# A nanobody against a flagellin N-terminal domain-containing protein

A small alanine lay at the centre of the binding site, a nonpolar spot among longer polar side chains. It belonged to a helical face of the target, a flagellin N-terminal domain-containing protein, of which the sequence here may be just one domain. All structures and binding effects described below came from computation, not experiment.

Target sequence: MTIGGLTTGTALAYQGHMFNAIHALQNARQQLLAASNNKGGYRDRAIDLVNQAIAAVHEGIEVGADN

Starting nanobody (VHH): QVQLVESGGGLVQPGGSLRLSCVASGFTPSINTVHIMGWFRQAPGKEREGLSRIILGSPNYTSYSDSVKGRFTISRDNAKNTVYLQMNSLKPEDTAVYYCARRVLDVDTPIPERYWGQGTQVTVSS

Structure prediction before any mutation:
């Protein structure tokens, strides 16, 4: 059976670096949320930038065919 | 209730310009969600094509497909909850129905959820 081996459907199963990047960003976000909010607004700005990075990686996964 | 309303389509000559607008309403910001606005188009007999995206934040992050890069610009007016697509150097190949879309992404547990406007026709012809 060659169903998945010849189509982009199989390629959707793996974009390992992109998903690893999401996990790393989520871990960074957790640390920022745990930090006290006395950083002159830079903690909140950092959280916003990390959220945008997570979204950008997800959008890249949608656009990319593989790897 | 969430809503996306597109406007600004029409007939234009090759080389001309148009500005599309997408007014969003009913969307609620949250620290756990990121909103992505996008412009897509579909010509008769073709698959829908993604053209540009704007990831809403401070600052916004924008991206473009190769087919429109350099000719189209996506932008946002936060005060009006409006996203624009400035289209310059229009070609007959740009003739299509243009759609605004918005994705609400939960950064911890993303579930694909995208809302679509009704579309606006753009026709590039002499």
């Amino acid at each position: 059976m060659t169903i998945g081996g010849l189509t982009t459907g199989t390629a959707l199963a793996y974009q390992g670096h992109m998903f690893n990047a999401i996990h790393a960003l989520q871990n960074a976000r957790q640390q920022l949320l745990a930090a006290s909010n006395n950083k002159g607004g830079y903690r909140d700005r950092a959280i916003d930038l990390v959220n945008q990075a997570i979204a950008a990686v997800h959008e890249g996964i949608e656009v990319g065919a593989d790897n | 209730q969430v809503q996306l309303v597109e406007s600004g389509g029409g007939l234009v000559q090759p080389g001309g310009s148009l500005r599309l607008s997408c007014v969003a309403s009913g969307f609620t910001p949250s620290i756990n969600t990121v909103h992505i606005m996008g412009w897509f188009r579909q010509a008769p007999g073709k698959e829908r094509e993604g053209l540009s995206r704007i990831i809403l934040g401070s600052p916004n992050y924008t991206s473009y497909s190769d087919s429109v890069k350099g000719r189209f610009t996506i932008s946002r007016d936060n005060a009006k909850n409006t996203v624009y697509l400035q289209m310059n150097s229009l070609k007959p190949e740009d003739t299509a129905v243009y759609y605004c879309a918005r994705r609400v992404l939960d950064v911890d547990t993303p579930i694909p959820e995208r809302y679509w406007g009704q579309g606006t026709q753009v026709t590039v012809s002499s």

Residues are numbered sequentially along each chain, not by an antibody scheme, and belong to the nanobody unless labelled as the target's.

That alanine, target A55, was covered at the start by V34 and I36 of CDR1 and I55 of CDR2. To one side, R53, R103 and R114 formed salt bridges with the acidic patch of target E59 and E62. To the other, V107 and D108 of CDR3 met target Q26 and R29. Each step made one mutation in the parent, meaning the best design so far, and was judged against it.

## CDR2 and the middle of the helical face

Step 1, Y61I in CDR2, was predicted to stabilize the complex. The tyrosine had only grazed target Q52, whereas isoleucine packed against it. I55 also gained a backbone hydrogen bond to target Q52, and I111 settled against target H58. The more compact, branched side chain may have let the loop sit closer to the helix. This variant became the parent.

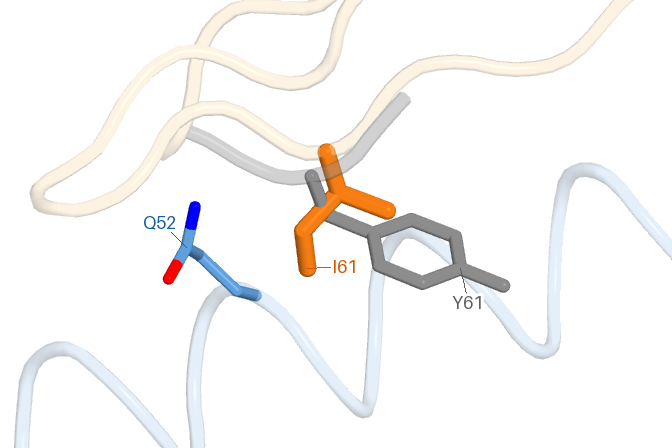
Y61I beside target Q52, with the old side chain in gray, the new one in orange and the target in blue. These views use one predicted model apiece and draw its polar contacts as dashes; the text follows the consensus of the predictions, so the two can differ.

In step 2, R53Y in CDR2 was predicted to bind worse. Arginine had lain against target E59 and formed salt bridges with target E59 and E62. The tyrosine variant could not be placed reliably, but losing a positive charge beside the glutamates was a plausible cost.

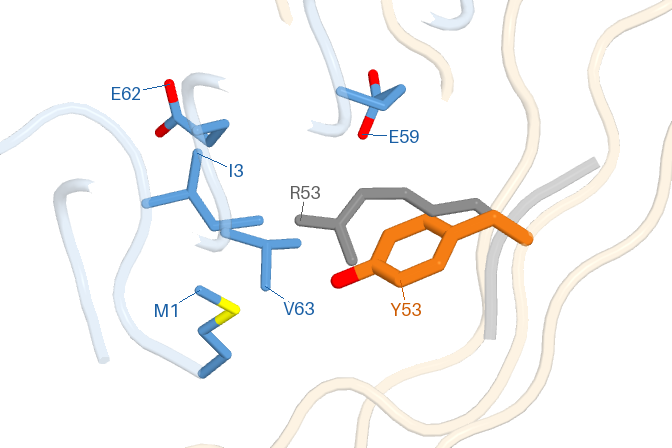
R53Y with nearby target residues, including E59, E62 and V63.

Step 3 made L105F in CDR3, which was inferior by the score. Leucine had nestled against target I54, A55 and H58. No trustworthy pose emerged with phenylalanine, which is also hydrophobic but whose rigid ring may have been too broad for the space.

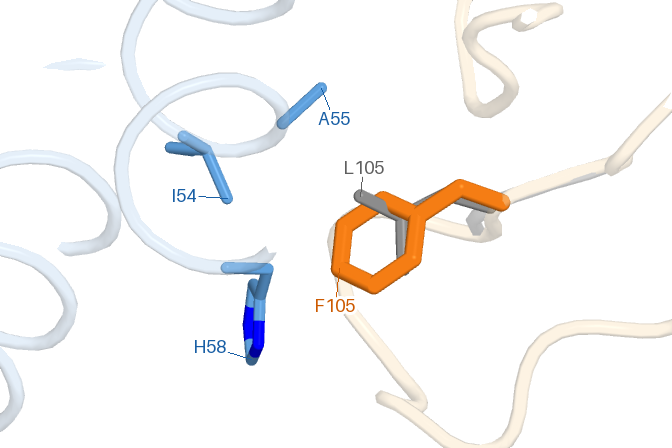
L105F among target I54, A55 and H58.

V34N in CDR1, step 4, was predicted to destabilize the complex greatly. Valine had packed against target N51, Q52 and A55, and the variant's binding mode was uncertain. Asparagine is similar in size, so the likely problem was burying a polar amide over the methyl group of target A55.

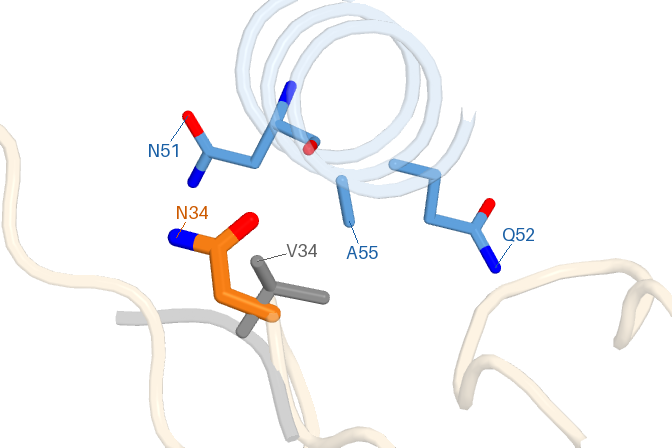
V34N laid onto the parent's pose, with target N51, Q52 and A55.

At step 5, S58W in CDR2 was far inferior by the score. Serine had made only glancing contact with target D48 and Q52, and the tryptophan variant had no dependable pose. This turn of the loop perhaps had no room for a bulky indole.

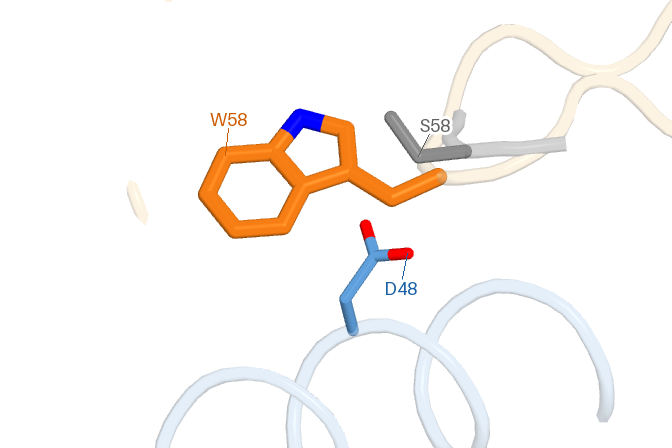
S58W next to target D48.

## Around target E59 and Q52

Step 6, R53K, was predicted to be harmless, with about the same outcome as the parent. Lysine kept the salt bridges to target E59 and E62, though it no longer packed against the former, and I111 lost touch with target H58. Set beside R53Y, this suggested that positive charge mattered more here than the exact shape of arginine. The parent kept R53.

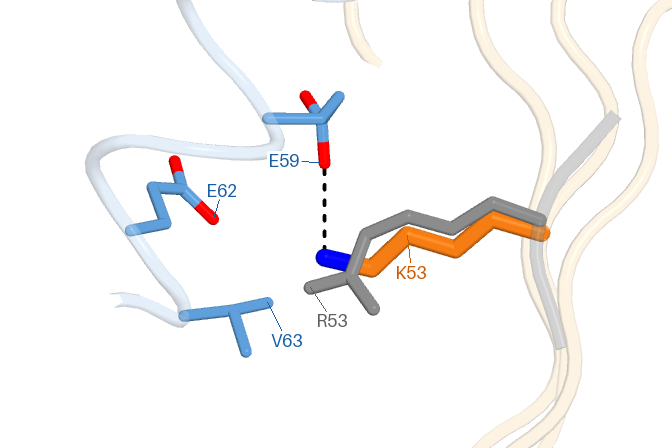
R53K with target E59, E62 and V63.

The I61T mutation of step 7 was predicted to be harmful. Isoleucine had rested on target Q52, while the threonine variant could not be positioned with confidence. Threonine is similarly branched but smaller and more polar. As tyrosine had also trailed isoleucine, a medium aliphatic side chain seemed to suit this position best.

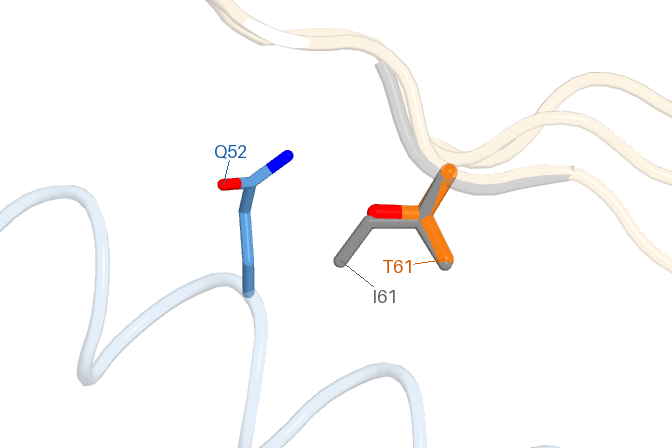
I61T superimposed on the parent's pose beside target Q52.

With N60R in CDR2, step 8, the nanobody was predicted to bind much worse. Asparagine had merely brushed target Q52, and the variant gave no reliable structure, so the contacts did not explain so large an effect. A long, charged side chain may have disturbed the shape of the loop.

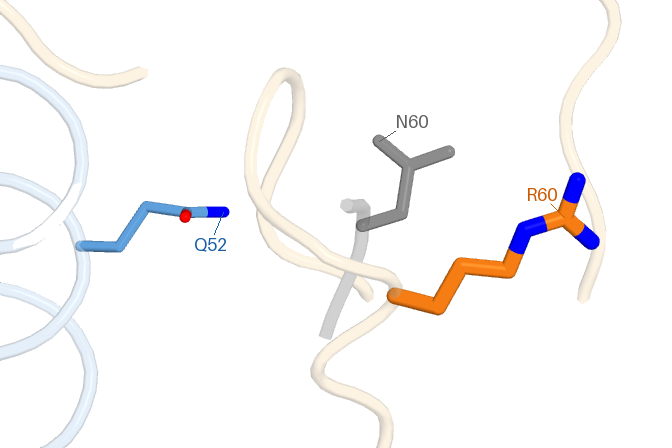
N60R laid onto the parent's pose near target Q52.

## CDR3 and CDR1 along the helix

Step 9, L105S, was predicted to destabilize the complex. Serine made a hydrogen bond to target H58 but gave up leucine's packing against target I54, A55 and H58. R53 also lost its packing on target E59 and its salt bridge to target E62. With both a larger ring and a smaller polar group disfavored, the position appeared to need a hydrophobe of about leucine's size.

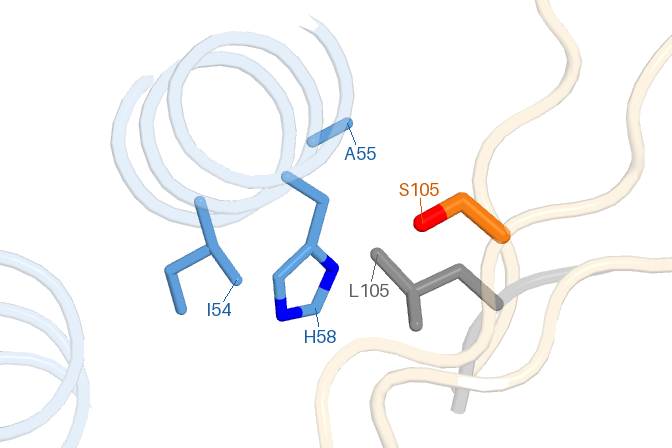
L105S with target I54, A55 and H58.

V34Y, in step 10, was predicted to be very harmful. Valine's fit against target N51, Q52 and A55 gave way to an uncertain pose. A phenol ring probably could not fit where CDR1 approached the helix so closely.

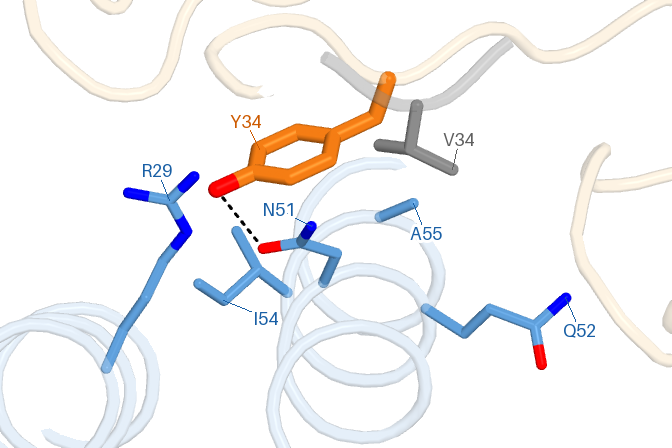
V34Y among target R29, N51, Q52, I54 and A55.

Step 11 introduced R114D in CDR3 and was far superior by the score. Arginine had formed salt bridges with target E59 and E62, whereas aspartate made no lasting contact with the target. The pose shifted: P110 and P112 packed against target H58, and D108 made a backbone hydrogen bond to target Q26. Meanwhile I36 and R53 stopped packing on target E59, and R53 lost its salt bridge to target E62.

The contacts of residue 114 itself did not explain the gain. One reading was that R53, R103 and R114 had crowded the same glutamates, and that reversing one charge let CDR3 settle more comfortably. The new parent carried Y61I+R114D.

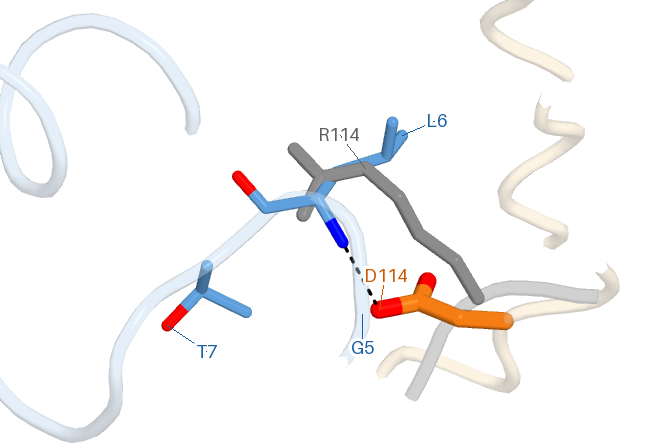
R114D, with the earlier nanobody laid onto the new pose and target G5, L6 and T7 drawn.

In step 12, V34H was predicted to bind far worse. Valine in this parent sat on target N51 and A55, and no convincing pose was obtained with histidine. Being both larger and more polar, histidine may have combined the drawbacks of tyrosine and asparagine.

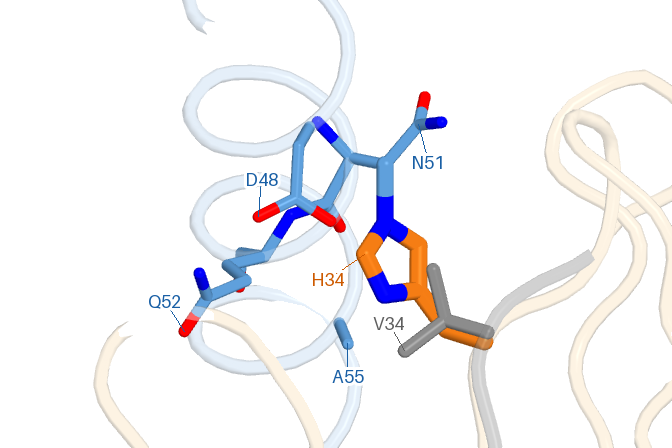
V34H with target D48, N51, Q52 and A55.

## The CDR2 turn

G57S, step 13, was inferior by the score. Glycine had scarcely reached target Q52, and serine packed against it, but the pose moved. I55 lost its packing on target Q52, L56 lost its backbone hydrogen bond to the same residue, and I36 slid from target A55 to target E59. The new contact seemed to displace more useful ones.

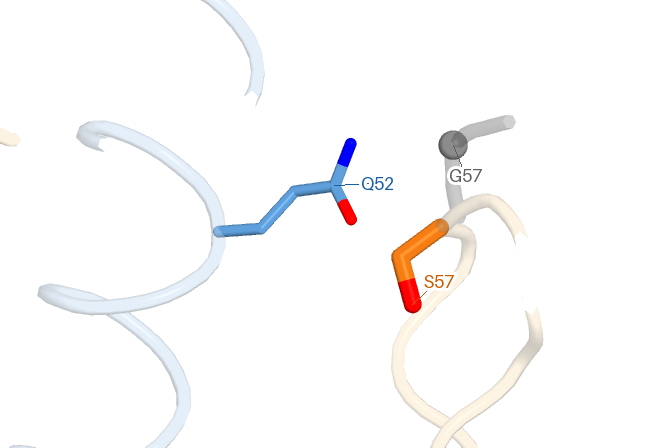
G57S beside target Q52.

Step 14, G57A, was predicted to be harmful. Alanine also packed against target Q52, and again I55 and L56 lost those contacts with it while I36 left target A55. Since a methyl group was enough to do this, the loop probably depended on glycine's lack of a side chain or on its backbone freedom.

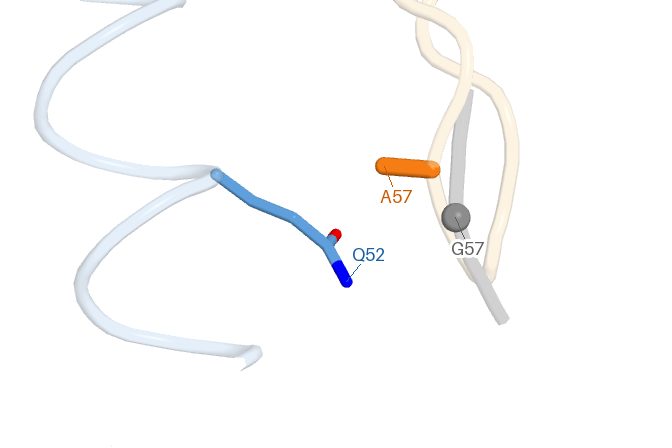
G57A beside target Q52.

At step 15, P59A was predicted to be helpful. Alanine kept the backbone hydrogen bond that proline had made to target Q52, and the changes appeared next door. S58 traded a backbone hydrogen bond to target R45 for backbone bonds to target D48 and Q52, and its side chain also bonded to target D48. Removing the proline ring plausibly freed the turn to lie along the helix. The parent became Y61I+R114D+P59A.

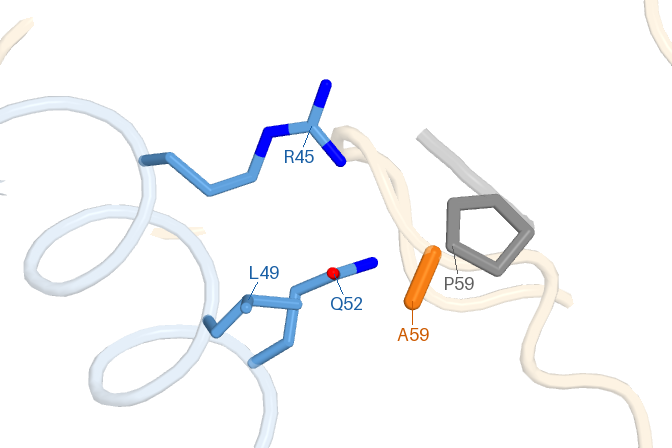
P59A with target R45, L49 and Q52.

## From the acidic patch to target R29

Step 16, R103N in CDR3, was predicted to destabilize the complex severely. Arginine had held salt bridges to target E59 and E62, while the shorter, neutral asparagine found no stable partner on the target. P112 also came away from target H58. With R114 already gone, R103 probably supplied much of the remaining charge pairing.

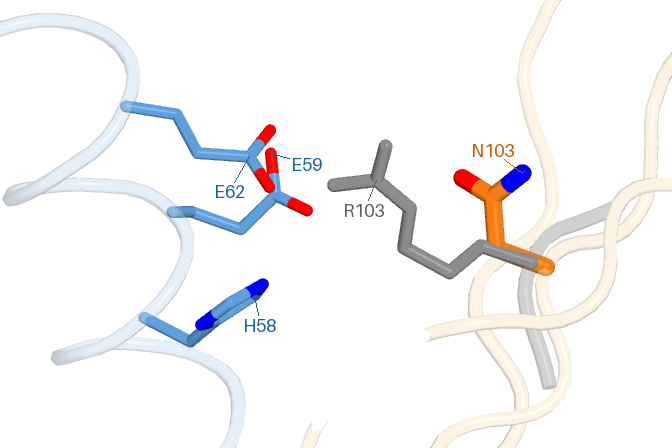
R103N with target H58, E59 and E62.

Step 17 repeated V34N on the newer parent, and the variant was predicted to bind worse, though by less than in step 4. This time it could be placed: asparagine packed against target N51 and A55, as valine had, and added a hydrogen bond to the backbone of target N51. That bond presumably did not repay the cost of stripping water from the amide.

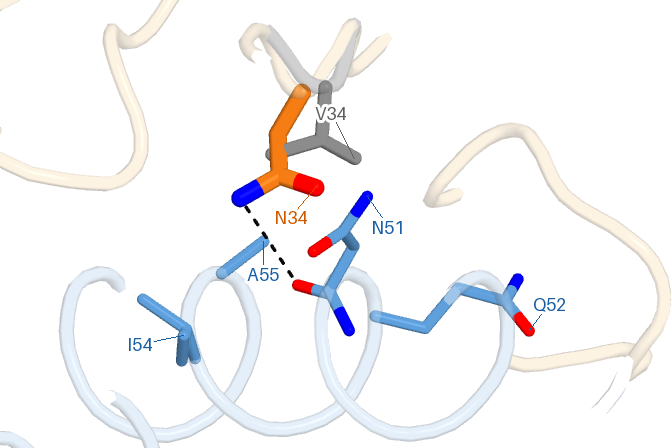
V34N among target N51, Q52, I54 and A55.

V107Y in CDR3, step 18, was greatly inferior by the score. Valine had fitted among target R29, N51 and I54, with a backbone hydrogen bond to target Q26. Tyrosine kept only the packing on target R29. D108 lost its backbone bond to target Q26 and its salt bridge to target R29, and L105 no longer rested on target H58. The large ring likely pushed the tip of CDR3 off the surface.

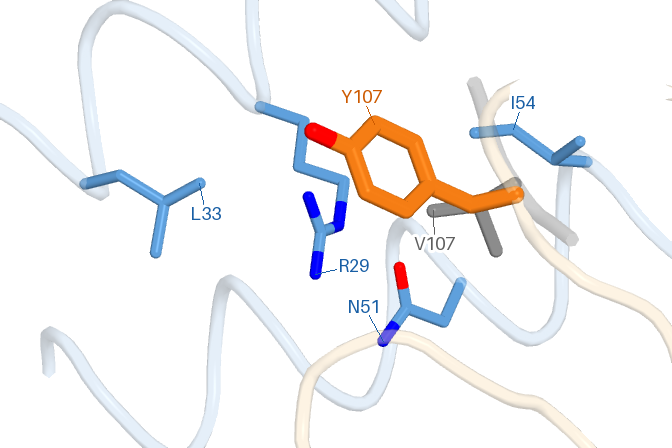
V107Y with target R29, L33, N51 and I54.

## The whole interface

The best design overall carried P59A+Y61I+R114D. It was predicted to bind far better than the starting nanobody, and its interface was modelled with confidence.

Final sequence: QVQLVESGGGLVQPGGSLRLSCVASGFTPSINTVHIMGWFRQAPGKEREGLSRIILGSANITSYSDSVKGRFTISRDNAKNTVYLQMNSLKPEDTAVYYCARRVLDVDTPIPEDYWGQGTQVTVSS

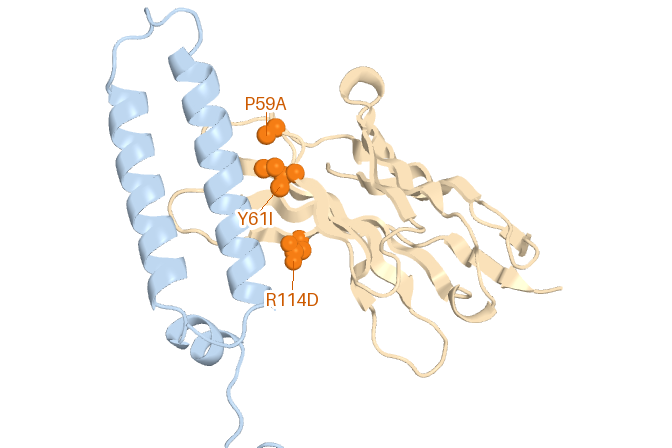
The final complex, with the target in pale blue, the nanobody in pale orange and the side chains from P59A+Y61I+R114D as orange spheres.

At the centre of the site, the predictions favored aliphatic side chains of closely matched size: V34 over target N51 and A55, L105 against target A55 and H58, and V107 among target R29, N51 and I54. I36 and I55 completed the cover of target A55. Aromatic rings were disfavored at positions 34, 105 and 107, as were polar replacements at 34 and 105, even when they added a hydrogen bond.

Around target Q52 and D48, the predictions favored a CDR2 turn able to bring its backbone close enough for hydrogen bonds, with G57, S58 and A59 keeping it compact and I61 packing alongside. The changes to avoid were a side chain at 57, tryptophan at 58, arginine at 60, and tyrosine or threonine at 61.

At target E59 and E62, they favored arginine at 103 and either arginine or lysine at 53, but aspartate over a further arginine at 114. In that arrangement P110 and P112 lay against target H58, while D108 paired with target R29 across the site. More salt bridges did not always mean better predicted binding, and a new contact was best judged together with what its neighbours gained or lost.